User: A phenylalanine sits among the loops of a site on a Lactobacillales phosphoesterase, and I have a 75-residue minibinder directed at that site.

Target: MKFLVVSDSHGKREILEEIVEIWQGKVDALFHCGDSELASNDKLWEHFSIVGGNMDFDSGYKNTQVVKLGNETIFETHGHLYGINFHFDRLLYAGEEVGASVILYGHLHKISCEMNNGVLLLNPGSISLPRGEIMRKAYAVVEATDEKYVIQYYSDTHEAMKDLYFEMKKSK

Starting binder: QFDLFNFSRRGRRRLRVARESKNPAMRDMARRVMAALERAKAAGQPVDPDKVLQQFIEDDRGQMTDEELRELLRQ

A model of the two together, with the target as the first chain:
């Protein structure tokens, strides 16, 4: 089972349209983790599981989404409501409350993926305004098998970034 | 126009500085602030325009030099 994660596009509607055109029918779901700066009723959201970020001044957005895909329970939020600039305790707890196997977040504009107590915690970075040590515009495609997560980051030209490829064993 | 959203005097100054900046990222930020306020108004969502501007400045600060940021925030 495969899903795509993009975040923090900050008004770049066209890159999201390209992602849909390329990846629709190749993945089982598309996620956008917020700060799109688009209206909550944009037709683009017919293709994405979308949440609102701190730069989305529109009460029509949900703060969180819980999506079940195959054997995965995916908790999606932007992260800004969970104090993630300081620590991840509140975000991890929120995922635990819904039985999440995967937590998707944004806000920090930083590429990150790690296993925490059997849960995949993933930030796709920003497709528009990257920050941190990996200053690249990116989104991620995740394949979940029975035994592992395979994570490949892609550029804003839709090329696999070979140095941002990760395999993470599922634990109990 | 700034007055349509009830910006403070400081907010109006900051928007003017950003809009007139030689830095295209700052001009883009000013445009995006106004677009966000227009979307909120169209959706019937009351927002504080000065708070919205402040959030954009904080979020976009990595697109500005320290000198540009000081000029933008100067009283």
């Amino acid at each position: 089972m495969k899903f795509l994660v993009v975040s923090d596009s900050h008004g770049k509607r066209e890159i999201l349209e390209e992602i849909v055109e390329i990846w629709q029918g190749k993945v089982d779901a598309l996620f956008h983790c917020g700060d799109s700066e688009l209206a909550s009723n944009d037709k683009l959201w017919e293709h994405f599981s979308i949440v609102g970020g701190n730069m989305d001044f529109d009460s029509g957005y949900k703060n969180t989404q819980v999506v079940k895909l195959g054997n995965e329970t995916i908790f999606e939020t932007h992260g800004h409501l969970y104090g993630i600039n300081f620590h991840f305790d509140r975000l991890l707890y929120a995922g635990e409350e819904v039985g999440a196997s995967v937590i998707l977040y944004g806000h920090l504009h930083k590429i990150s993926c790690e296993m925490n107590n059997g849960v995949l915690l993933l930030n796709p970075g920003s497709i528009s305004l990257p920050r941190g040590e990996i200053m690249r515009k990116a989104y991620a495609v995740v394949e979940a098998t029975d035994e592992k997560y395979v994570i490949q980051y892609y550029s804003d030209t839709h090329e696999a970034m070979k140095d941002l490829y990760f395999e993470m064993k599922k634990s109990k | 126009q700034f007055d349509l959203f009830n910006f403070s005097r400081r907010g109006r100054r900051r928007l003017r500085v950003a809009r007139e900046s030689k830095n295209p990222a700052m001009r883009d930020m000013a445009r995006r602030v106004m677009a966000a306020l227009e979307r909120a108004k169209a959706a019937g969502q009351p927002v504080d325009p000065d708070k919205v501007l402040q959030q954009f400045i904080e979020d976009d600060r990595g697109q500005m030099t320290d000198e540009e940021l000081r000029e933008l925030l100067r009283q």

How do the two meet?

Advisor: All structures and binding changes here are computed predictions, with nothing measured at the bench. The target's Phe57 lies against binder Ala36 in helix 2, Val47 in a loop, and Val52 and Gln55 in helix 3. Target Glu37 meets binder Arg32, Arg39 and Phe56. Farther along helix 3, Asp59 pairs with target Arg131, and Gln63 rests on target Leu129. Each binder mutant is compared with the reference, the best design so far.

User: What does F56I do?

Advisor: F56I is predicted to diminish binding greatly. In the reference, binder Phe56 lies against target Glu37 and Met55, but with isoleucine the binder cannot be placed reliably. A shorter, branched side chain probably cannot cover the surface that the flat ring does.

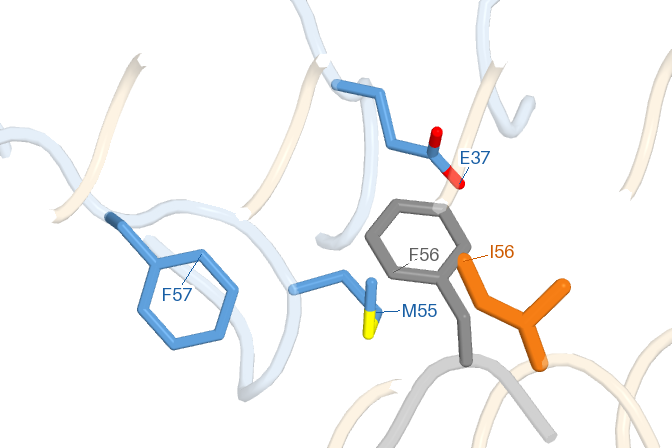
F56I with target Glu37, Met55 and Phe57, showing the old side chain in gray, the new one in orange and target residues in blue. Dashes in these pictures mark polar contacts in a single prediction; a bond that most other predictions lack is treated as absent in the text.

User: And R32M, in helix 2?

Advisor: Predicted binding is sharply reduced. Binder Arg32 forms a salt bridge with target Glu37, and the mutant has no dependable docked position. Methionine keeps much of the length but none of the charge, which suggests that the charge pairing matters.

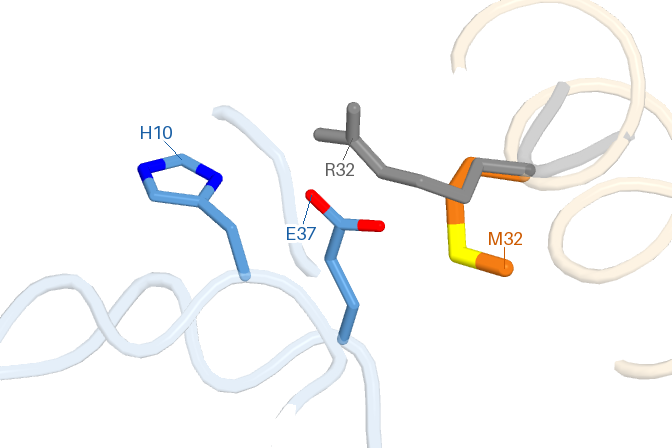
R32M laid onto the reference pose, with target His10 and Glu37.

User: How does V52F fare?

Advisor: This mutant is predicted to bind more weakly. Either side chain at this helix 3 position touches target Phe57, but binder Gln55 loses its hydrogen bond to the backbone of target Asn54. The larger ring may nudge the helix out of place.

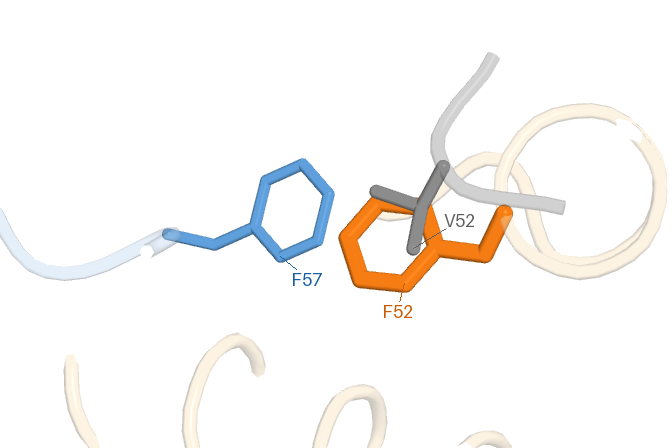
V52F beside target Phe57.

User: What about F56L?

Advisor: F56L is predicted to bind far more weakly. The ring's packing against target Glu37 and Met55 gives way to an uncertain binding mode. Leucine is also hydrophobic, so that property alone seems insufficient here.

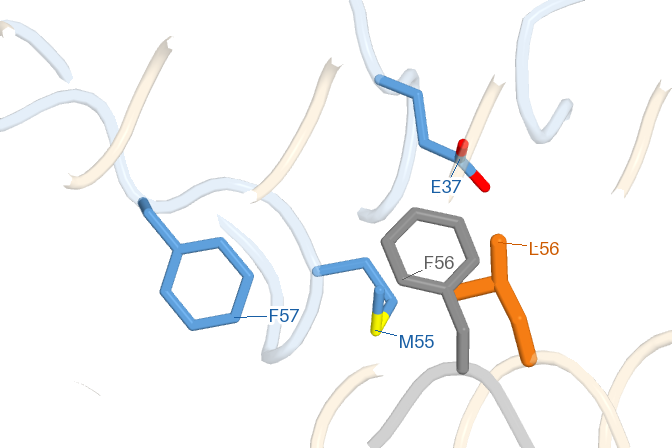
F56L with target Glu37, Met55 and Phe57.

User: What happens with A40Y?

Advisor: Predicted binding is greatly reduced. Binder Ala40, in helix 2, only grazes target Phe57, and with tyrosine no convincing complex emerges. The helix probably passes too close to the target loop to fit a large ring.

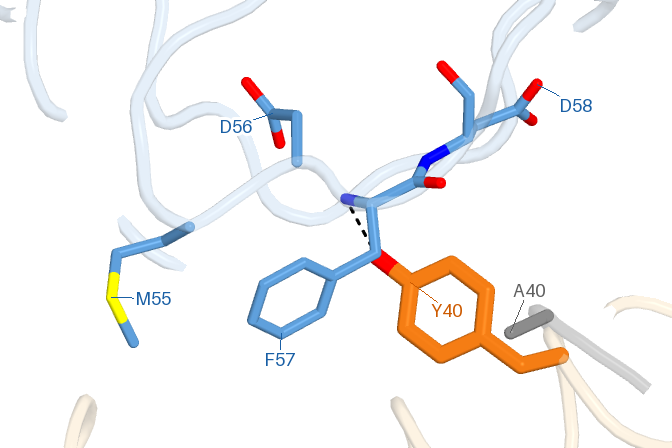
A40Y with target Met55, Asp56, Phe57 and Asp58.

User: And F56V?

Advisor: It is predicted to diminish binding severely. Valine still touches target Met55 but no longer reaches Glu37, and binder Gln55 loses its bond to the target's Asn54 backbone. Binder Arg32 gains a hydrogen bond to target His10, apparently too little to compensate.

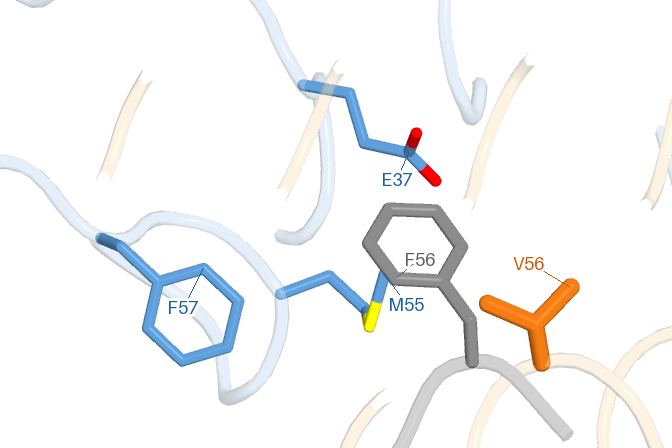
F56V with target Glu37, Met55 and Phe57.

User: What does F56M give?

Advisor: Predicted binding is reduced. Methionine keeps the contacts with both target Glu37 and Met55, and its reach may explain why it costs less than isoleucine, leucine or valine. Yet binder Gln55 loses its hydrogen bond to target Asn54, and the backbone of binder Asp59 loses its bond to target Arg131. The ring may therefore help position its neighbours along helix 3.

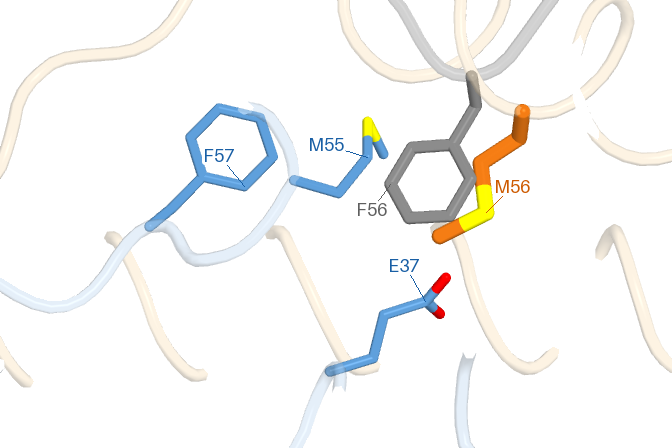
F56M with target Glu37, Met55 and Phe57.

User: How about Q45K, in the binder's loop?

Advisor: Q45K is predicted to bind more weakly. Glutamine brushes target Ser59, while lysine skims target Phe57, Asp58 and Ser59 without forming a salt bridge. These faint contacts do not explain the loss.

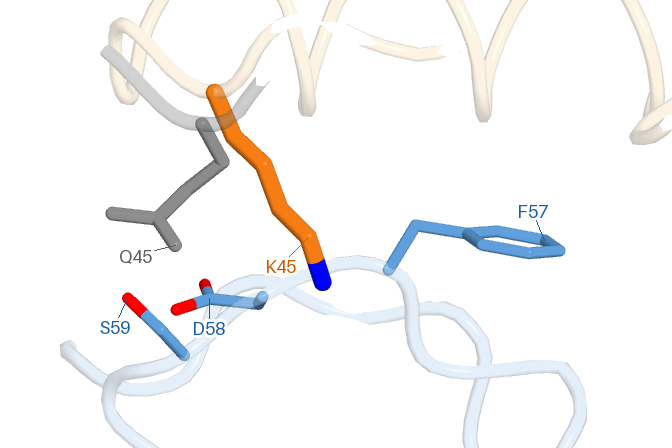
Q45K near target Phe57, Asp58 and Ser59.

User: And D60S?

Advisor: Predicted binding is essentially unchanged, so the starting design remains the reference. Binder Asp60, in helix 3, has only a glancing contact with target Leu129, and serine makes no lasting one. The position seems to contribute little.

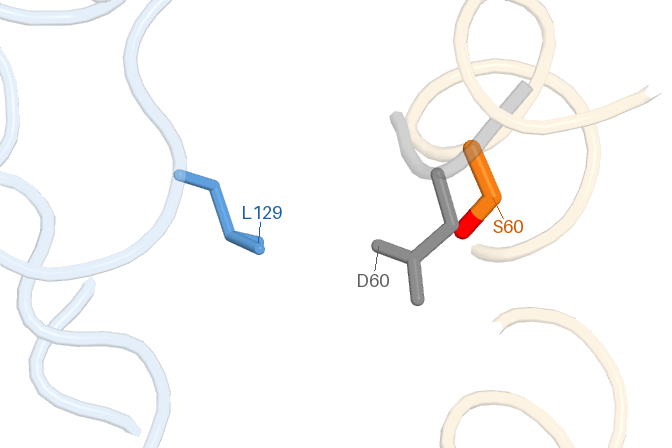
D60S near target Leu129.

User: What does A43S do?

Advisor: A43S is predicted to boost binding greatly, and this mutant becomes the reference. Binder Ala43, in helix 2, has no consistent contact with the target. Serine rests against target Asp58, accepts or donates a hydrogen bond through its own backbone to target Ser59, and also bonds to the backbone of Ser59.

Its neighbours gain too. Binder Ala40 now sits against target Phe57 and forms a backbone-to-backbone hydrogen bond with it, while binder Gln45 bonds to the backbone of target Asp58. One added hydroxyl appears to fasten this whole stretch to the target loop, whose backbone groups are available as polar partners.

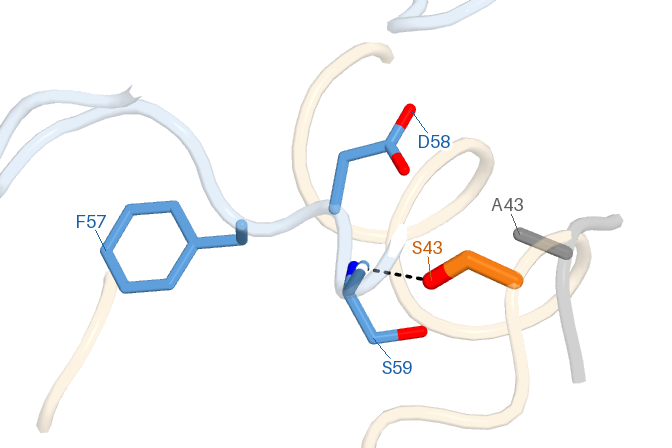
A43S with target Phe57, Asp58 and Ser59.

User: On that reference, what about R32T?

Advisor: The mutant is predicted to bind much more weakly. Threonine cannot form binder Arg32's salt bridge to target Glu37, and the binder's placement becomes uncertain. A small polar residue fares as poorly as methionine, consistent with a need for a long, positively charged side chain.

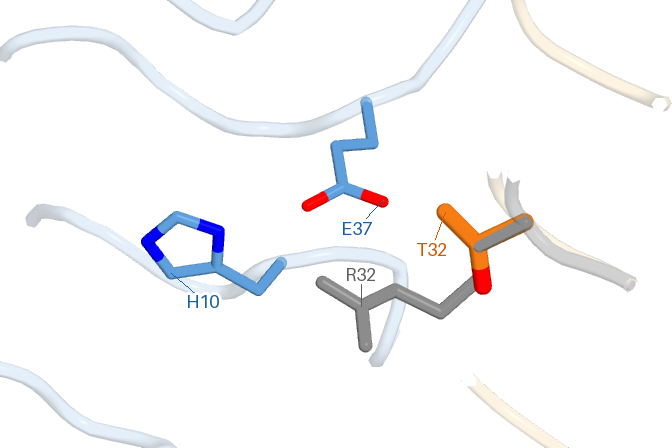
R32T laid onto the reference pose, with target His10 and Glu37.

User: And Q54R?

Advisor: Predicted binding stays about the same, and the mutation is not kept. Neither glutamine nor arginine at this helix 3 position holds a contact with the target, so the added charge presumably has no partner.

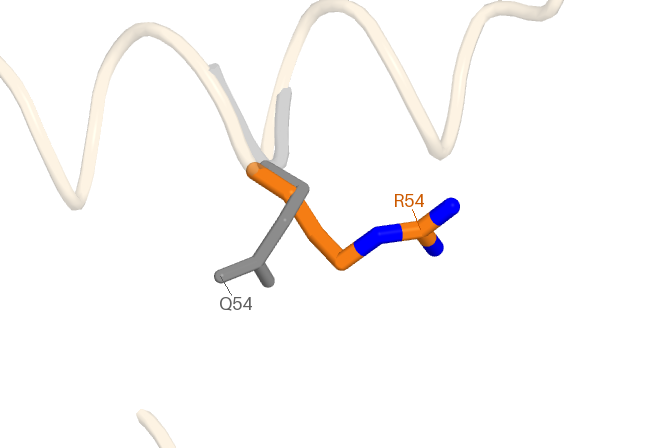
Q54R, with no target residue close enough to be drawn.

User: How does V52Q fare?

Advisor: V52Q is predicted to diminish binding drastically. Binder Val52 lies against target Phe57, whereas the mutant finds no well-defined fit. A polar amide is probably a poor partner for that ring. Since phenylalanine also falls short here, the position seems to favor a compact hydrophobic residue.

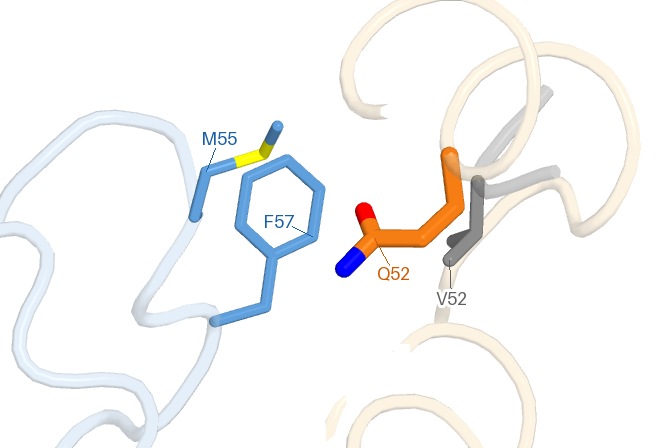
V52Q with target Met55 and Phe57.

User: What happens with D59H?

Advisor: Predicted binding is improved, and D59H joins A43S in the reference. Binder Asp59, in helix 3, forms a salt bridge with target Arg131 but also sits near the like charge of target Asp35. Histidine trades the salt bridge for a hydrogen bond to Arg131, keeping the backbone bond to that residue and the contact with target Met55. It also touches and hydrogen-bonds to target His10. The gain may come from relieved repulsion, the new contacts, or both.

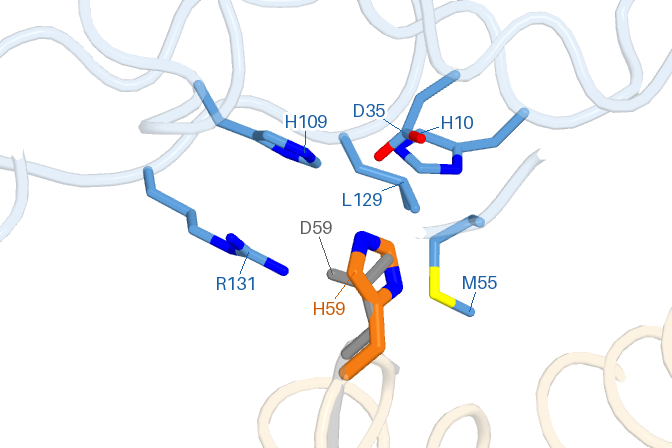
D59H among target His10, Asp35, Met55, His109, Leu129 and Arg131.

User: And Q55V?

Advisor: Predicted binding is heavily reduced. Binder Gln55, in helix 3, hydrogen-bonds to the backbone of target Asn54 while lying along target Met55 and Phe57. With valine, no trustworthy arrangement of the two proteins appears. Valine lacks both the amide and the reach, and either loss could be responsible.

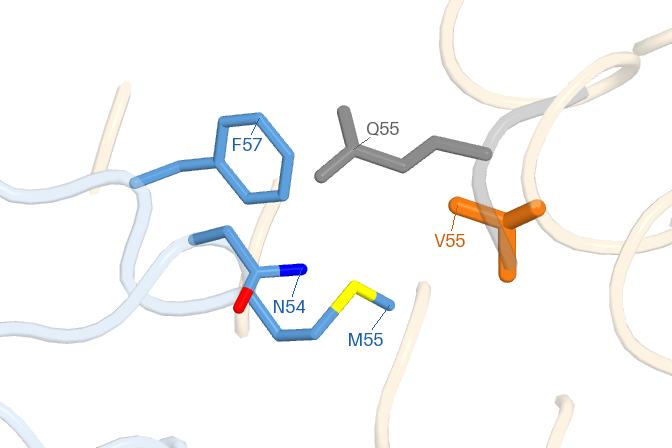
Q55V laid onto the reference pose, with target Asn54, Met55 and Phe57.

User: What does S43A do?

Advisor: This reversal is predicted to diminish binding, so serine stays. Alanine gives up the contacts with target Asp58 and Ser59. Binder Ala40 also loses its backbone bond to target Phe57, and binder Gln45 no longer rests on that residue. This supports the idea that Ser43 steadies its neighbours, with His59 present as well.

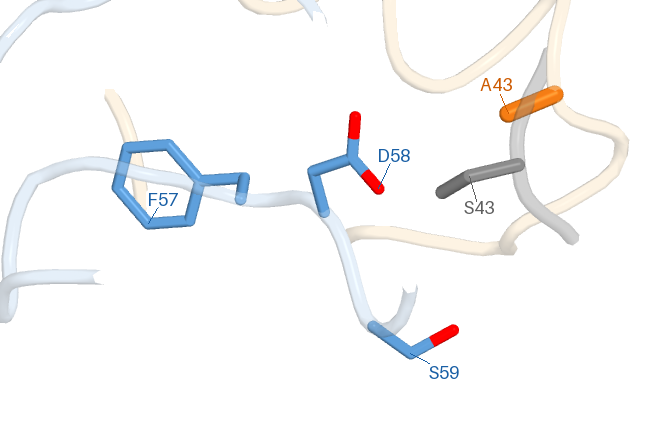
S43A with target Phe57, Asp58 and Ser59.

User: Which design is best overall?

Advisor: The one carrying A43S and D59H. It is predicted to bind far more tightly than the starting design, and its interface is modelled with confidence.

Final binder: QFDLFNFSRRGRRRLRVARESKNPAMRDMARRVMAALERAKASGQPVDPDKVLQQFIEHDRGQMTDEELRELLRQ

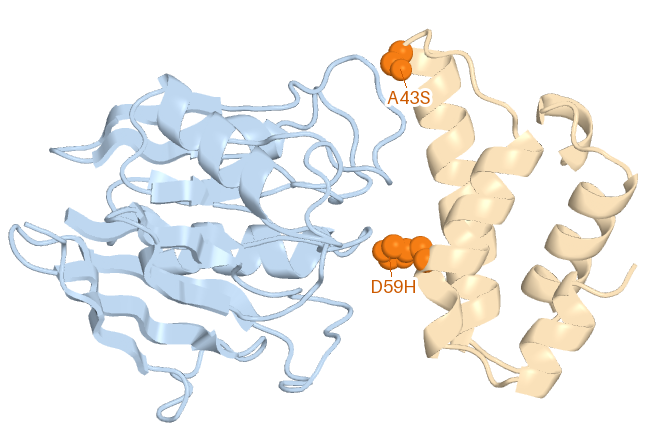
The whole final complex, with the target in pale blue, the binder in pale orange and the side chains changed by A43S and D59H as orange spheres.

User: So what does this target want from a binder?

Advisor: The predictions favor close packing around target Met55 and Phe57, supported by hydrogen bonds to the loop backbone. On the binder's helix 3, that means a compact hydrophobic Val52, a Gln55 long enough to reach the backbone of target Asn54, and an aromatic Phe56 spanning target Glu37, Met55 and Phe57. At binder position 59, they prefer histidine, which bonds to target His10 and Arg131, over an acid close to target Asp35.

On helix 2, they favor a positive Arg32 facing target Glu37, a small Ala40 beside target Phe57, and a small, hydrogen-bonding Ser43 against target Asp58 and Ser59, with Gln45 joining in from the binder's loop. Binder Arg39 and Gln63 also make contacts, though no mutant tests them, while the mutations at binder positions 54 and 60 make little difference.

In the binder, the predictions argue against removing the charge at 32, adding a bulky ring at 40 or 52, placing lysine at 45, making 52 polar, shortening 55, or replacing the ring at 56 with an aliphatic side chain.